Scientist: The target is a heavy metal transporter from Bacillota, with this sequence: MKKTLKLTGFDCGACAAKAERAIRKIDGVQNASINLFTERLSIEYEGDAERILHAAAAACKKIESDAVLHIV

The starting binder is this antibody Fv: VH: EVQLLESGPELVRLGASVKVSCKASGYTFTRHKIYWVKQSHGKSLEWIGYIRPFVSATSYNQKFKGKATLTVDKSSSTAFMHLNSLTSEDSAVYYCARFRVRRKGKPGKSYWGQGTSVTVSS VL: DIVMTQAAPSVPVTPGESVSISCRSSKSVTTLFGDTLLYWFLQRPGQSPQLLIYRASNRASGVPDRFSGSGSGTAFTLRISKVEAEDVGVYYCMQDIVEPYTFGGGTKLDVK

Predicted complex (target, then binder):
């Protein structure tokens, strides 16, 4: 499964890279990338989408408390 | 101090085009989006779109696709909005804006141009 | 599109009184992860808008603590305690959870 989601609240590449690494450690995640210029998180995964996307959002917030993954 | 300075008022004819400028100072121009907002007389605010200056990446409100074109000139730290095929419905005040979200304990803030009045005459 | 509704086009107030301004959204502006992407702006007469409240309840830089925001989901309130003459203007709510970003119709605070 591959999803591209709007992600806002990051303003530095080092923070984004740290978030990418944290997301890749989530069980079921095959790959993750953050593009600061387009404000997109691309995530490739297998398993429960709700669990994985909640974990990804939490990982982003741990690095940047104002980070928002735009899913309604 | 962060400032956004817009170009002056425009009186233009139906069917013509106009280009509004927004010169930024007091910050690194390429690091932050420039938003454009329309305010018709006596009405609310409408989001037109934004541009990320570093790569000129844009996002538009679908209502303004084909009407507005957002560009930047990085060397002059200036953002532009081009409006084409003007009608009376395009008469409004147009703002450029920049936002800073909270980071490292600093509260968020907004910076706005003074507004550019565009009047479309028949 | 998410429609932002401010039911009261104006609210009269006497300096020193408190006032609340309401905003409703046609869909939730809170993400599945609890982030509420709701903002309040003030536009004083003859001036550009300025950010007052971001993310529903956080005061922007330089905004006095007599301004507070609350709410989640689809219903939001801006509260102004001890209104001062300088608080006159039009207050707009706005969402940026999904594009297009949309504003409420505005509520004029008529300070006497």
């Amino acid at each position: 499964m591959k999803k591209t989601l709007k992600l806002t609240g990051f303003d530095c590449g080092a923070c984004a890279a740290k978030a990418e690494r944290a997301i890749r450690k989530i069980d079921g995640v095959q790959n993750a990338s953050i593009n600061l210029f387009t404000e997109r998180l691309s995530i490739e995964y297998e398993g429960d989408a709700e669990r994985i996307l909640h974990a990804a959002a939490a990982a982003c917030k741990k690095i940047e408390s104002d980070a928002v993954l735009h899913i309604v | 101090e962060v400032q956004l300075l817009e170009s002056g008022p425009e009186l233009v004819r139906l069917g013509a085009s106009v280009k509004v400028s927004c010169k930024a100072s007091g910050y690194t121009f390429t690091r932050h989006k420039i938003y454009w907002v329309k305010q018709s007389h006596g009405k609310s605010l409408e989001w037109i779109g934004y541009i990320r200056p570093f790569v000129s990446a844009t996002s538009y409100n679908q209502k303004f696709k084909g009407k507005a074109t957002l560009t930047v000139d990085k060397s002059s730290s200036t953002a532009f909005m081009h409006l084409n095929s003007l009608t009376s419905e395009d008469s409004a005040v147009y703002y450029c804006a920049r936002f800073r979200v909270r980071r490292k304990g600093k509260p968020g803030k907004s910076y706005w141009g003074q507004g550019t009045s565009v009047t479309v005459s028949s | 599109d998410i429609v932002m509704t401010q039911a009261a086009p104006s609210v009269p107030v006497t300096p020193g009184e408190s006032v609340s301004i309401s905003c409703r959204s046609s869909k939730s502006v809170t993400t599945l992860f609890g982030d509420t992407l709701l903002y309040w702006f003030l536009q004083r007469p003859g001036q550009s808008p300025q950010l007052l409240i971001y993310r529903a309840s956080n005061r922007a830089s330089g905004v006095p603590d007599r301004f507070s925001g609350s709410g989640s989901g689809t219903a939001f309130t801006l509260r102004i305690s001890k209104v001062e003459a300088e608080d006159v203007g039009v207050y707009y709510c706005m969402q940026d959870i999904v594009e297009p970003y949309t504003f409420g119709g505005g509520t004029k605070l008529d300070v006497k």

Colleague: All structures and binding outcomes here are predictions, with no experimental measurements behind them.

Scientist: The first trial is light D35F/L37H, numbering sequentially along each chain. In CDR-L1, Asp35 forms a salt bridge with target Lys61, and both residues rest against target Val68. What happens to binding?

Colleague: It is predicted to deteriorate, so the starting design remains the baseline. No reliable pose emerges. Losing the charge pair may hurt, but either substitution could be responsible.

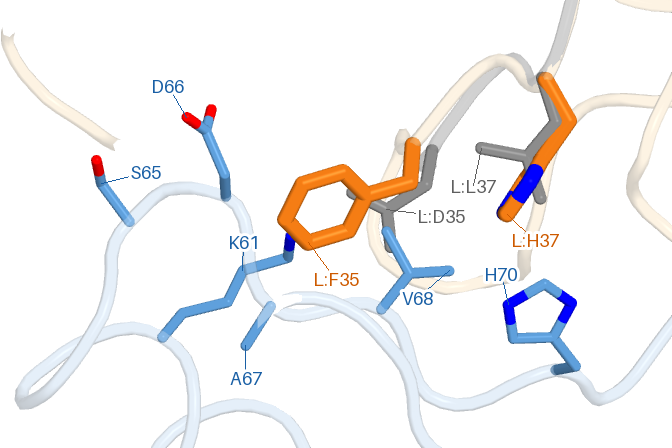
Light D35F/L37H laid onto the earlier pose near target Lys61 and Val68, with old side chains gray, new ones orange and target residues blue. Each close-up shows one of several predicted models, with close polar atoms joined by dashes; some don't hold up in repeat predictions, and the text doesn't count them.

Scientist: Heavy Arg31 in CDR-H1 hydrogen-bonds to the backbone of target Asp11, and heavy Arg102 in CDR-H3 lies against target Asp66. Tighter or looser after heavy R31H/R102K?

Colleague: Neither, really, in the prediction, so the baseline stands. His31 has no stable contact and Lys102 only grazes Asp66, which suggests the old contacts contribute little.

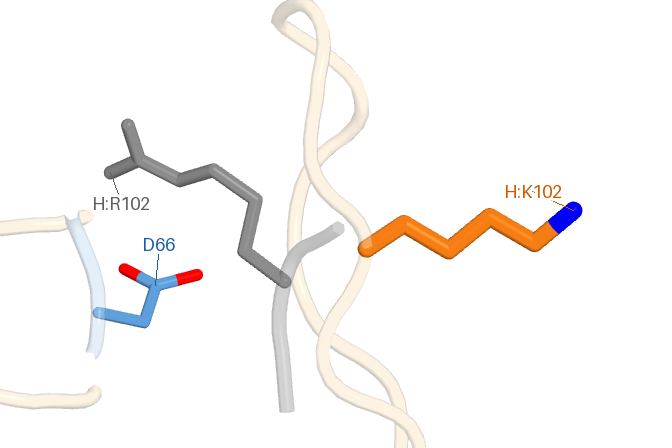
Heavy R102K beside target Asp66.

Scientist: Heavy Phe99 in CDR-H3 has no stable target contact. Does F99Y make the antibody bind better?

Colleague: Yes, predicted binding goes up, and this becomes the baseline. Tyr99 has no stable contact either, and heavy Arg31 loses its hydrogen bond, so the contacts don't explain the gain.

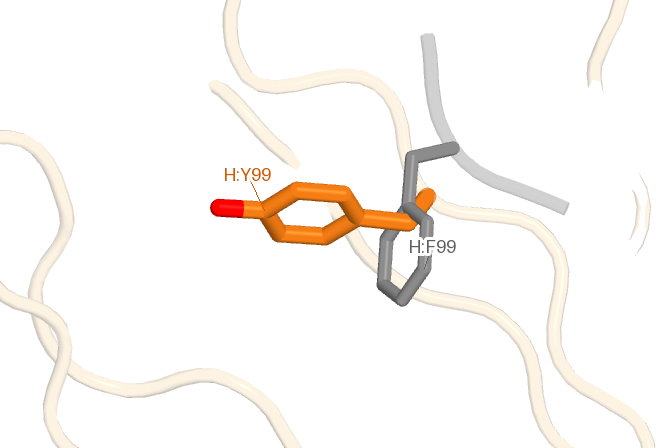
Heavy F99Y, with no target residue near enough to draw.

Scientist: Light Phe33 in CDR-L1 nestles among target Leu53, His54, Ala57, Leu69 and Ile71. What happens with F33R?

Colleague: Binding is expected to deteriorate sharply, with no dependable pose. That patch between helix and strand is mostly hydrophobic, and probably cannot compensate a charged side chain for the water it sheds. Phe33 stays.

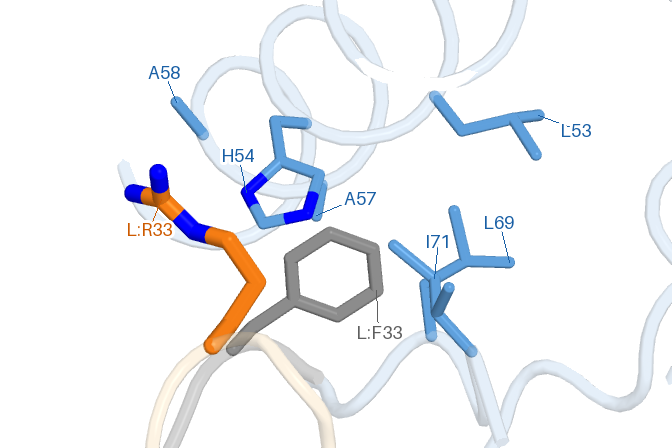
Light F33R among target Leu53, His54, Ala57, Leu69 and Ile71.

Scientist: Light F33Y/R55I changes that same ring along with Arg55 in CDR-L2, which now just brushes target Asp66 and Val68. Tighter or looser?

Colleague: Much looser, as modelled, and the pair is dropped. The pose is uncertain. Tyrosine's hydroxyl may suit the hydrophobic patch poorly, though R55I could also be the cause.

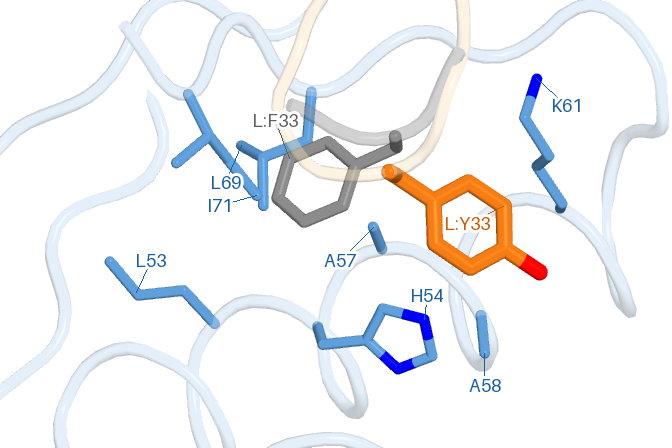
Light F33Y near target Leu53, His54, Ala57, Leu69 and Ile71.

Scientist: Heavy Arg102 still leans on target Asp66, and light Asp35 meets target Lys61 and Val68. Does heavy R102Y/light D35N improve binding?

Colleague: No, it is predicted to bind far worse, without a trustworthy pose, so the baseline holds. Both substitutions remove a charge beside an opposite target charge, a plausible cost that I can't divide between them.

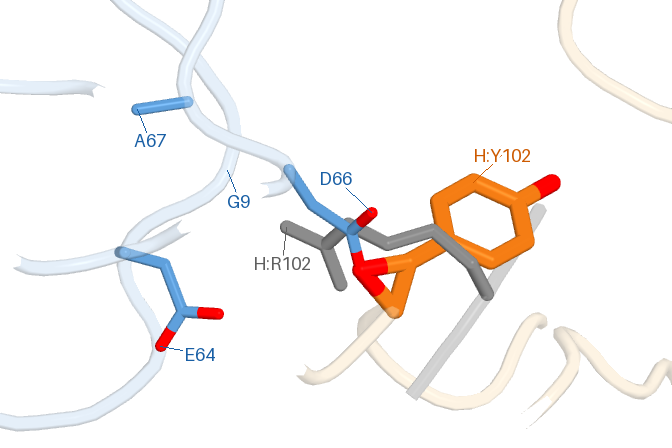
Heavy R102Y near target Gly9, Glu64 and Asp66.

Scientist: Light Ile97 in CDR-L3 hydrogen-bonds through its backbone to target His70 and touches target Val72. What happens with I97L?

Colleague: Predicted binding stays about level, and the substitution isn't kept. Leu97 retains both contacts and also presses against His70, while heavy Arg103 loses a salt bridge to target Asp11. A backbone bond probably tolerates swaps between similar side chains.

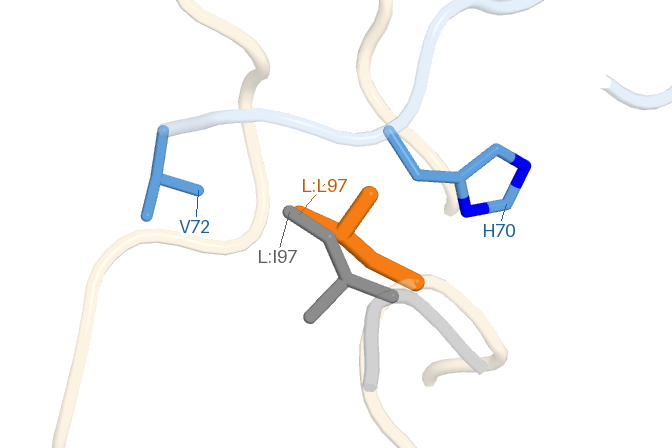
Light I97L beside target His70 and Val72.

Scientist: The baseline therefore retains that CDR-H3 salt bridge and light Ile97. Tighter or looser after heavy R103M/light I97V?

Colleague: Tighter, by prediction, and both carry forward. Met103 trades the salt bridge for a hydrogen bond from its backbone to target Asp66. Val97 preserves the isoleucine's contacts, and light Val98 now also meets target Val72. The loops may sit more snugly, but neither substitution can be credited alone.

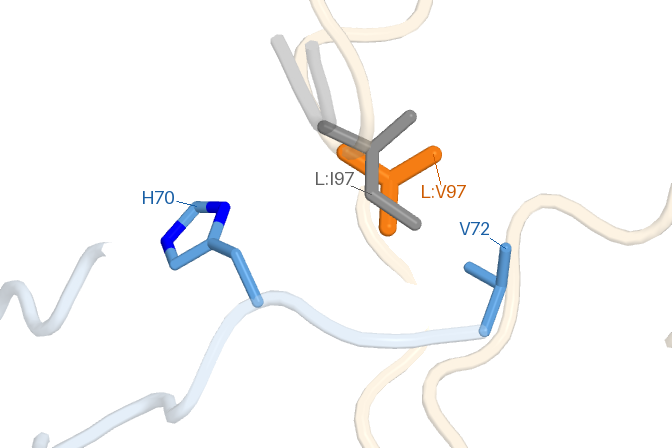
Light I97V beside target His70 and Val72.

Scientist: Light Thr31 in CDR-L1 only skims target residues Val68 through Val72. What happens with T31A?

Colleague: Computed binding deteriorates greatly and no clear pose remains, so Thr31 stays. Such faint contacts don't explain that. Its hydroxyl or branched shape may support the loop that presents light Phe33.

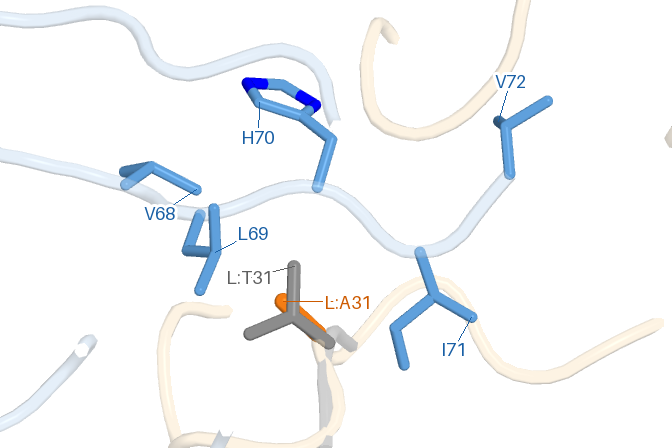
Light T31A alongside target Val68 through Val72.

Scientist: Heavy Arg102 now forms salt bridges with target Asp11 and Asp66, heavy Met103 bonds to Asp66, and light Thr30 in CDR-L1 grazes target Val72. Does heavy R102K/heavy M103T/light T30S bind better?

Colleague: Yes, modelled binding goes up, giving a new baseline. Lys102 pairs with target Glu64 and Asp66 and hydrogen-bonds to the backbone of target Gly9. Thr103's backbone bonds to target Ser65, while Ser30 still grazes Val72. Heavy Phe54 also shifts from target Phe37 to Asp11, Cys12 and Gly13. Lysine seems to suit the acidic loop, but the earlier trial containing R102K is level, so the combination may matter.

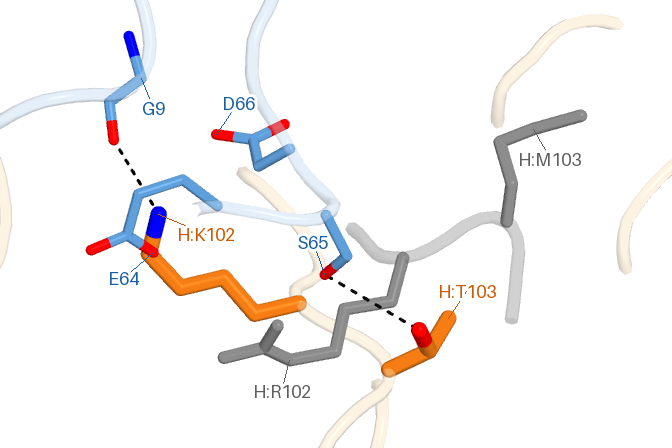
Heavy R102K/M103T near target Gly9, Glu64, Ser65 and Asp66, with the old binder laid onto the new pose.

Scientist: Light Tyr101 in CDR-L3 hydrogen-bonds to target Lys6. What happens with Y101V?

Colleague: Binding is expected to deteriorate, so Tyr101 stays. Valine makes no lasting contact, heavy Tyr50 loses its bonds to target Lys6 and Glu39, and heavy Lys33 ends up near the like charge of Lys6. The tyrosine probably helps organize this polar network.

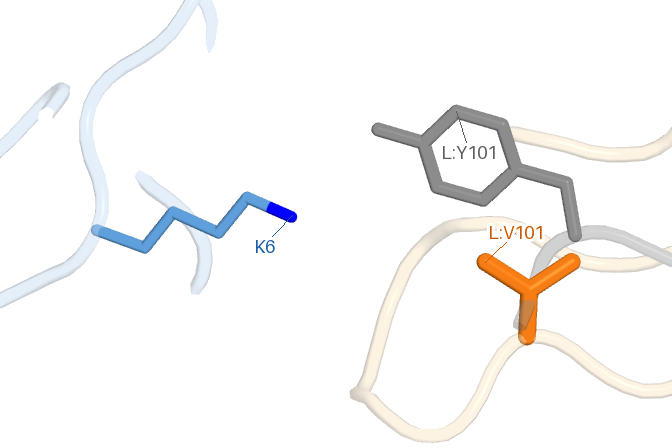
Light Y101V beside target Lys6.

Scientist: Heavy Arg52 in CDR-H2 bonds to the target backbone at Phe10 and Leu36 and forms salt bridges with target Asp11 and Glu39. Heavy Thr103 bonds to target Ser65. Tighter or looser after heavy R52K/T103R?

Colleague: Far looser, the prediction says, and neither is kept. Lys52 holds Leu36 and Glu39 and touches target Phe37, but loses Phe10 and Asp11. Arg103 gives up Ser65 and merely brushes Asp11. Lysine's single amine probably cannot span the partners that arginine's broad guanidinium does, although T103R may share the blame.

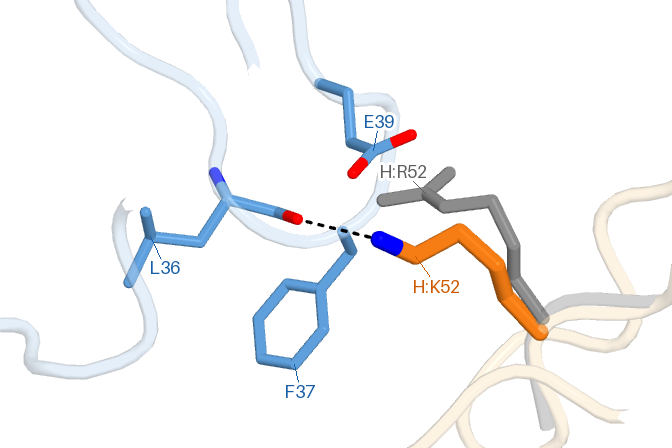
Heavy R52K near target Leu36, Phe37 and Glu39, with the old binder laid onto the new pose.

Scientist: Heavy Ala57 in CDR-H2 sits against target Phe37. Does A57H make it bind better?

Colleague: No, it is computed to bind worse, so alanine stays. His57 meets target Thr38 instead, heavy Arg52 loses its bond to target Leu36, and heavy Phe54 returns to Phe37. The larger side chain probably displaces the loop.

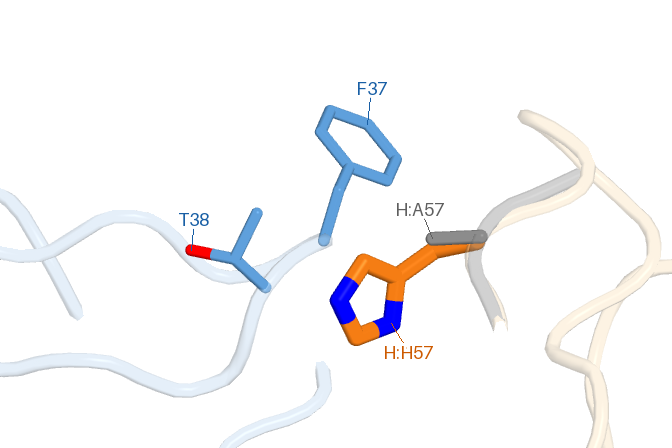
Heavy A57H near target Phe37 and Thr38, with the old binder laid onto the new pose.

Scientist: In that same loop, heavy Phe54 covers target Asp11, Cys12, Gly13 and Leu36. What happens with F54V?

Colleague: Binding is predicted to improve, and this becomes the baseline. Val54 rests only on Asp11, so added contact isn't the explanation. A compact side chain may fit more easily beside this target loop.

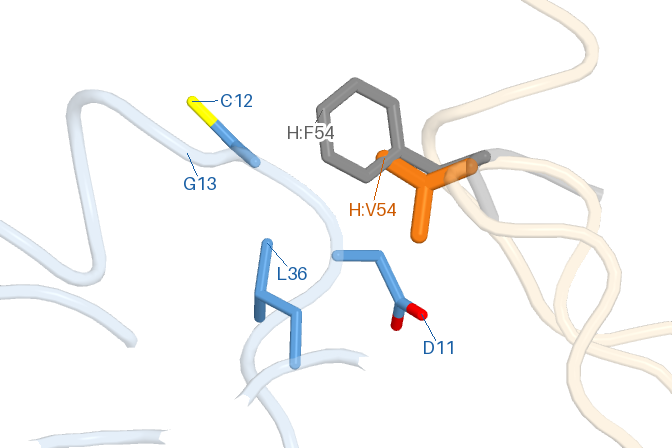
Heavy F54V near target Asp11, Cys12, Gly13 and Leu36.

Scientist: Heavy Thr30 in CDR-H1 grazes target Asp11, light Thr31 skims target Val68 through Val72, and light Asp35 holds target Lys61 and Val68. Tighter or looser after heavy T30S/light T31Y/light D35E?

Colleague: Much looser in the model, with no reliable pose, so the baseline stands. Tyrosine may crowd CDR-L1, or glutamate may be too long for the salt bridge. Every trial altering either light position fares worse, but this one isolates neither.

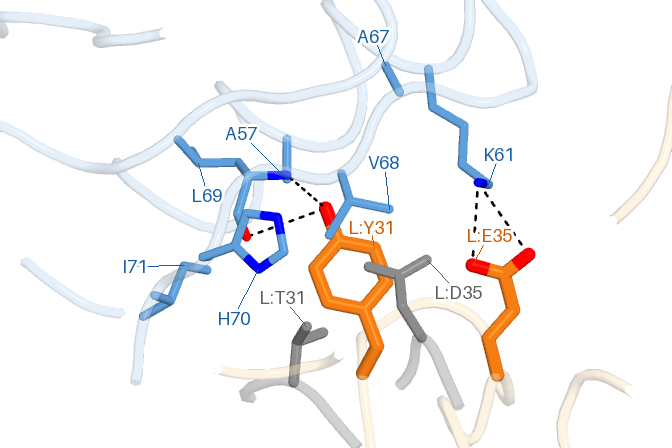
Light T31Y/D35E near target Lys61 and Val68 through Ile71.

Scientist: Heavy Arg31 touches target Cys12. Heavy Arg100 in CDR-H3 hydrogen-bonds to target Thr8 and engages both the backbone and the charge of target Asp66. Light Tyr101 now only brushes target Lys6. Does heavy R31F/heavy R100K/light Y101M bind better?

Colleague: No, predicted binding is far worse, and all are discarded. None of the new residues holds a stable contact, and heavy Tyr50 again loses target Lys6 and Glu39. Losing Arg100's bonds and disturbing that network are both plausible causes.

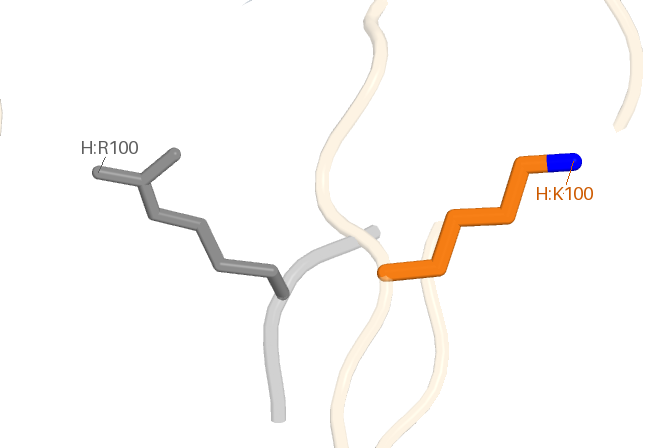
Heavy R100K, with the old binder laid onto the new pose and no target residue near enough to draw.

Scientist: Which design comes out best overall?

Colleague: The one carrying heavy F54V/F99Y/R102K/R103T and light T30S/I97V. It is predicted to bind far better than the start, with a confidently modelled interface.

Its sequence is: VH: EVQLLESGPELVRLGASVKVSCKASGYTFTRHKIYWVKQSHGKSLEWIGYIRPVVSATSYNQKFKGKATLTVDKSSSTAFMHLNSLTSEDSAVYYCARYRVKTKGKPGKSYWGQGTSVTVSS VL: DIVMTQAAPSVPVTPGESVSISCRSSKSVSTLFGDTLLYWFLQRPGQSPQLLIYRASNRASGVPDRFSGSGSGTAFTLRISKVEAEDVGVYYCMQDVVEPYTFGGGTKLDVK

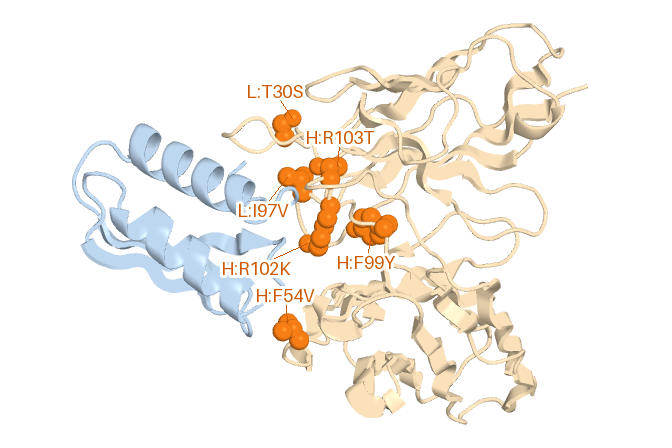
The final complex, with the target pale blue, the binder pale orange and side chains that differ from the start as orange spheres.

Scientist: What does this target want from a binder?

Colleague: On the light chain, the predictions favor a nonpolar ring, Phe33, in the hydrophobic patch, with Thr31 nearby and Leu32 pairing backbones with target Ile71. They favor a short acid, Asp35, facing target Lys61, though it never changes alone. Position 97 accepts similar aliphatic residues, while Tyr101 appears to support the network around target Lys6.

On the heavy chain, they favor positive charges that reach the target's acids: Arg52 at Asp11 and Glu39, Arg100 at Asp66, and Lys102 at Glu64 and Asp66. That evidence comes from contacts and combined substitutions. Small side chains suit heavy positions 54 and 57, position 103 bonds through its backbone without needing a charge, and Tyr99 helps for no evident reason.

The predictions argue against charge in the hydrophobic patch, bulk at heavy 57 and replacing light Thr31 or Tyr101, however modest their contacts look. They also advise against assuming that lysine can stand in for arginine at heavy 52 or 100.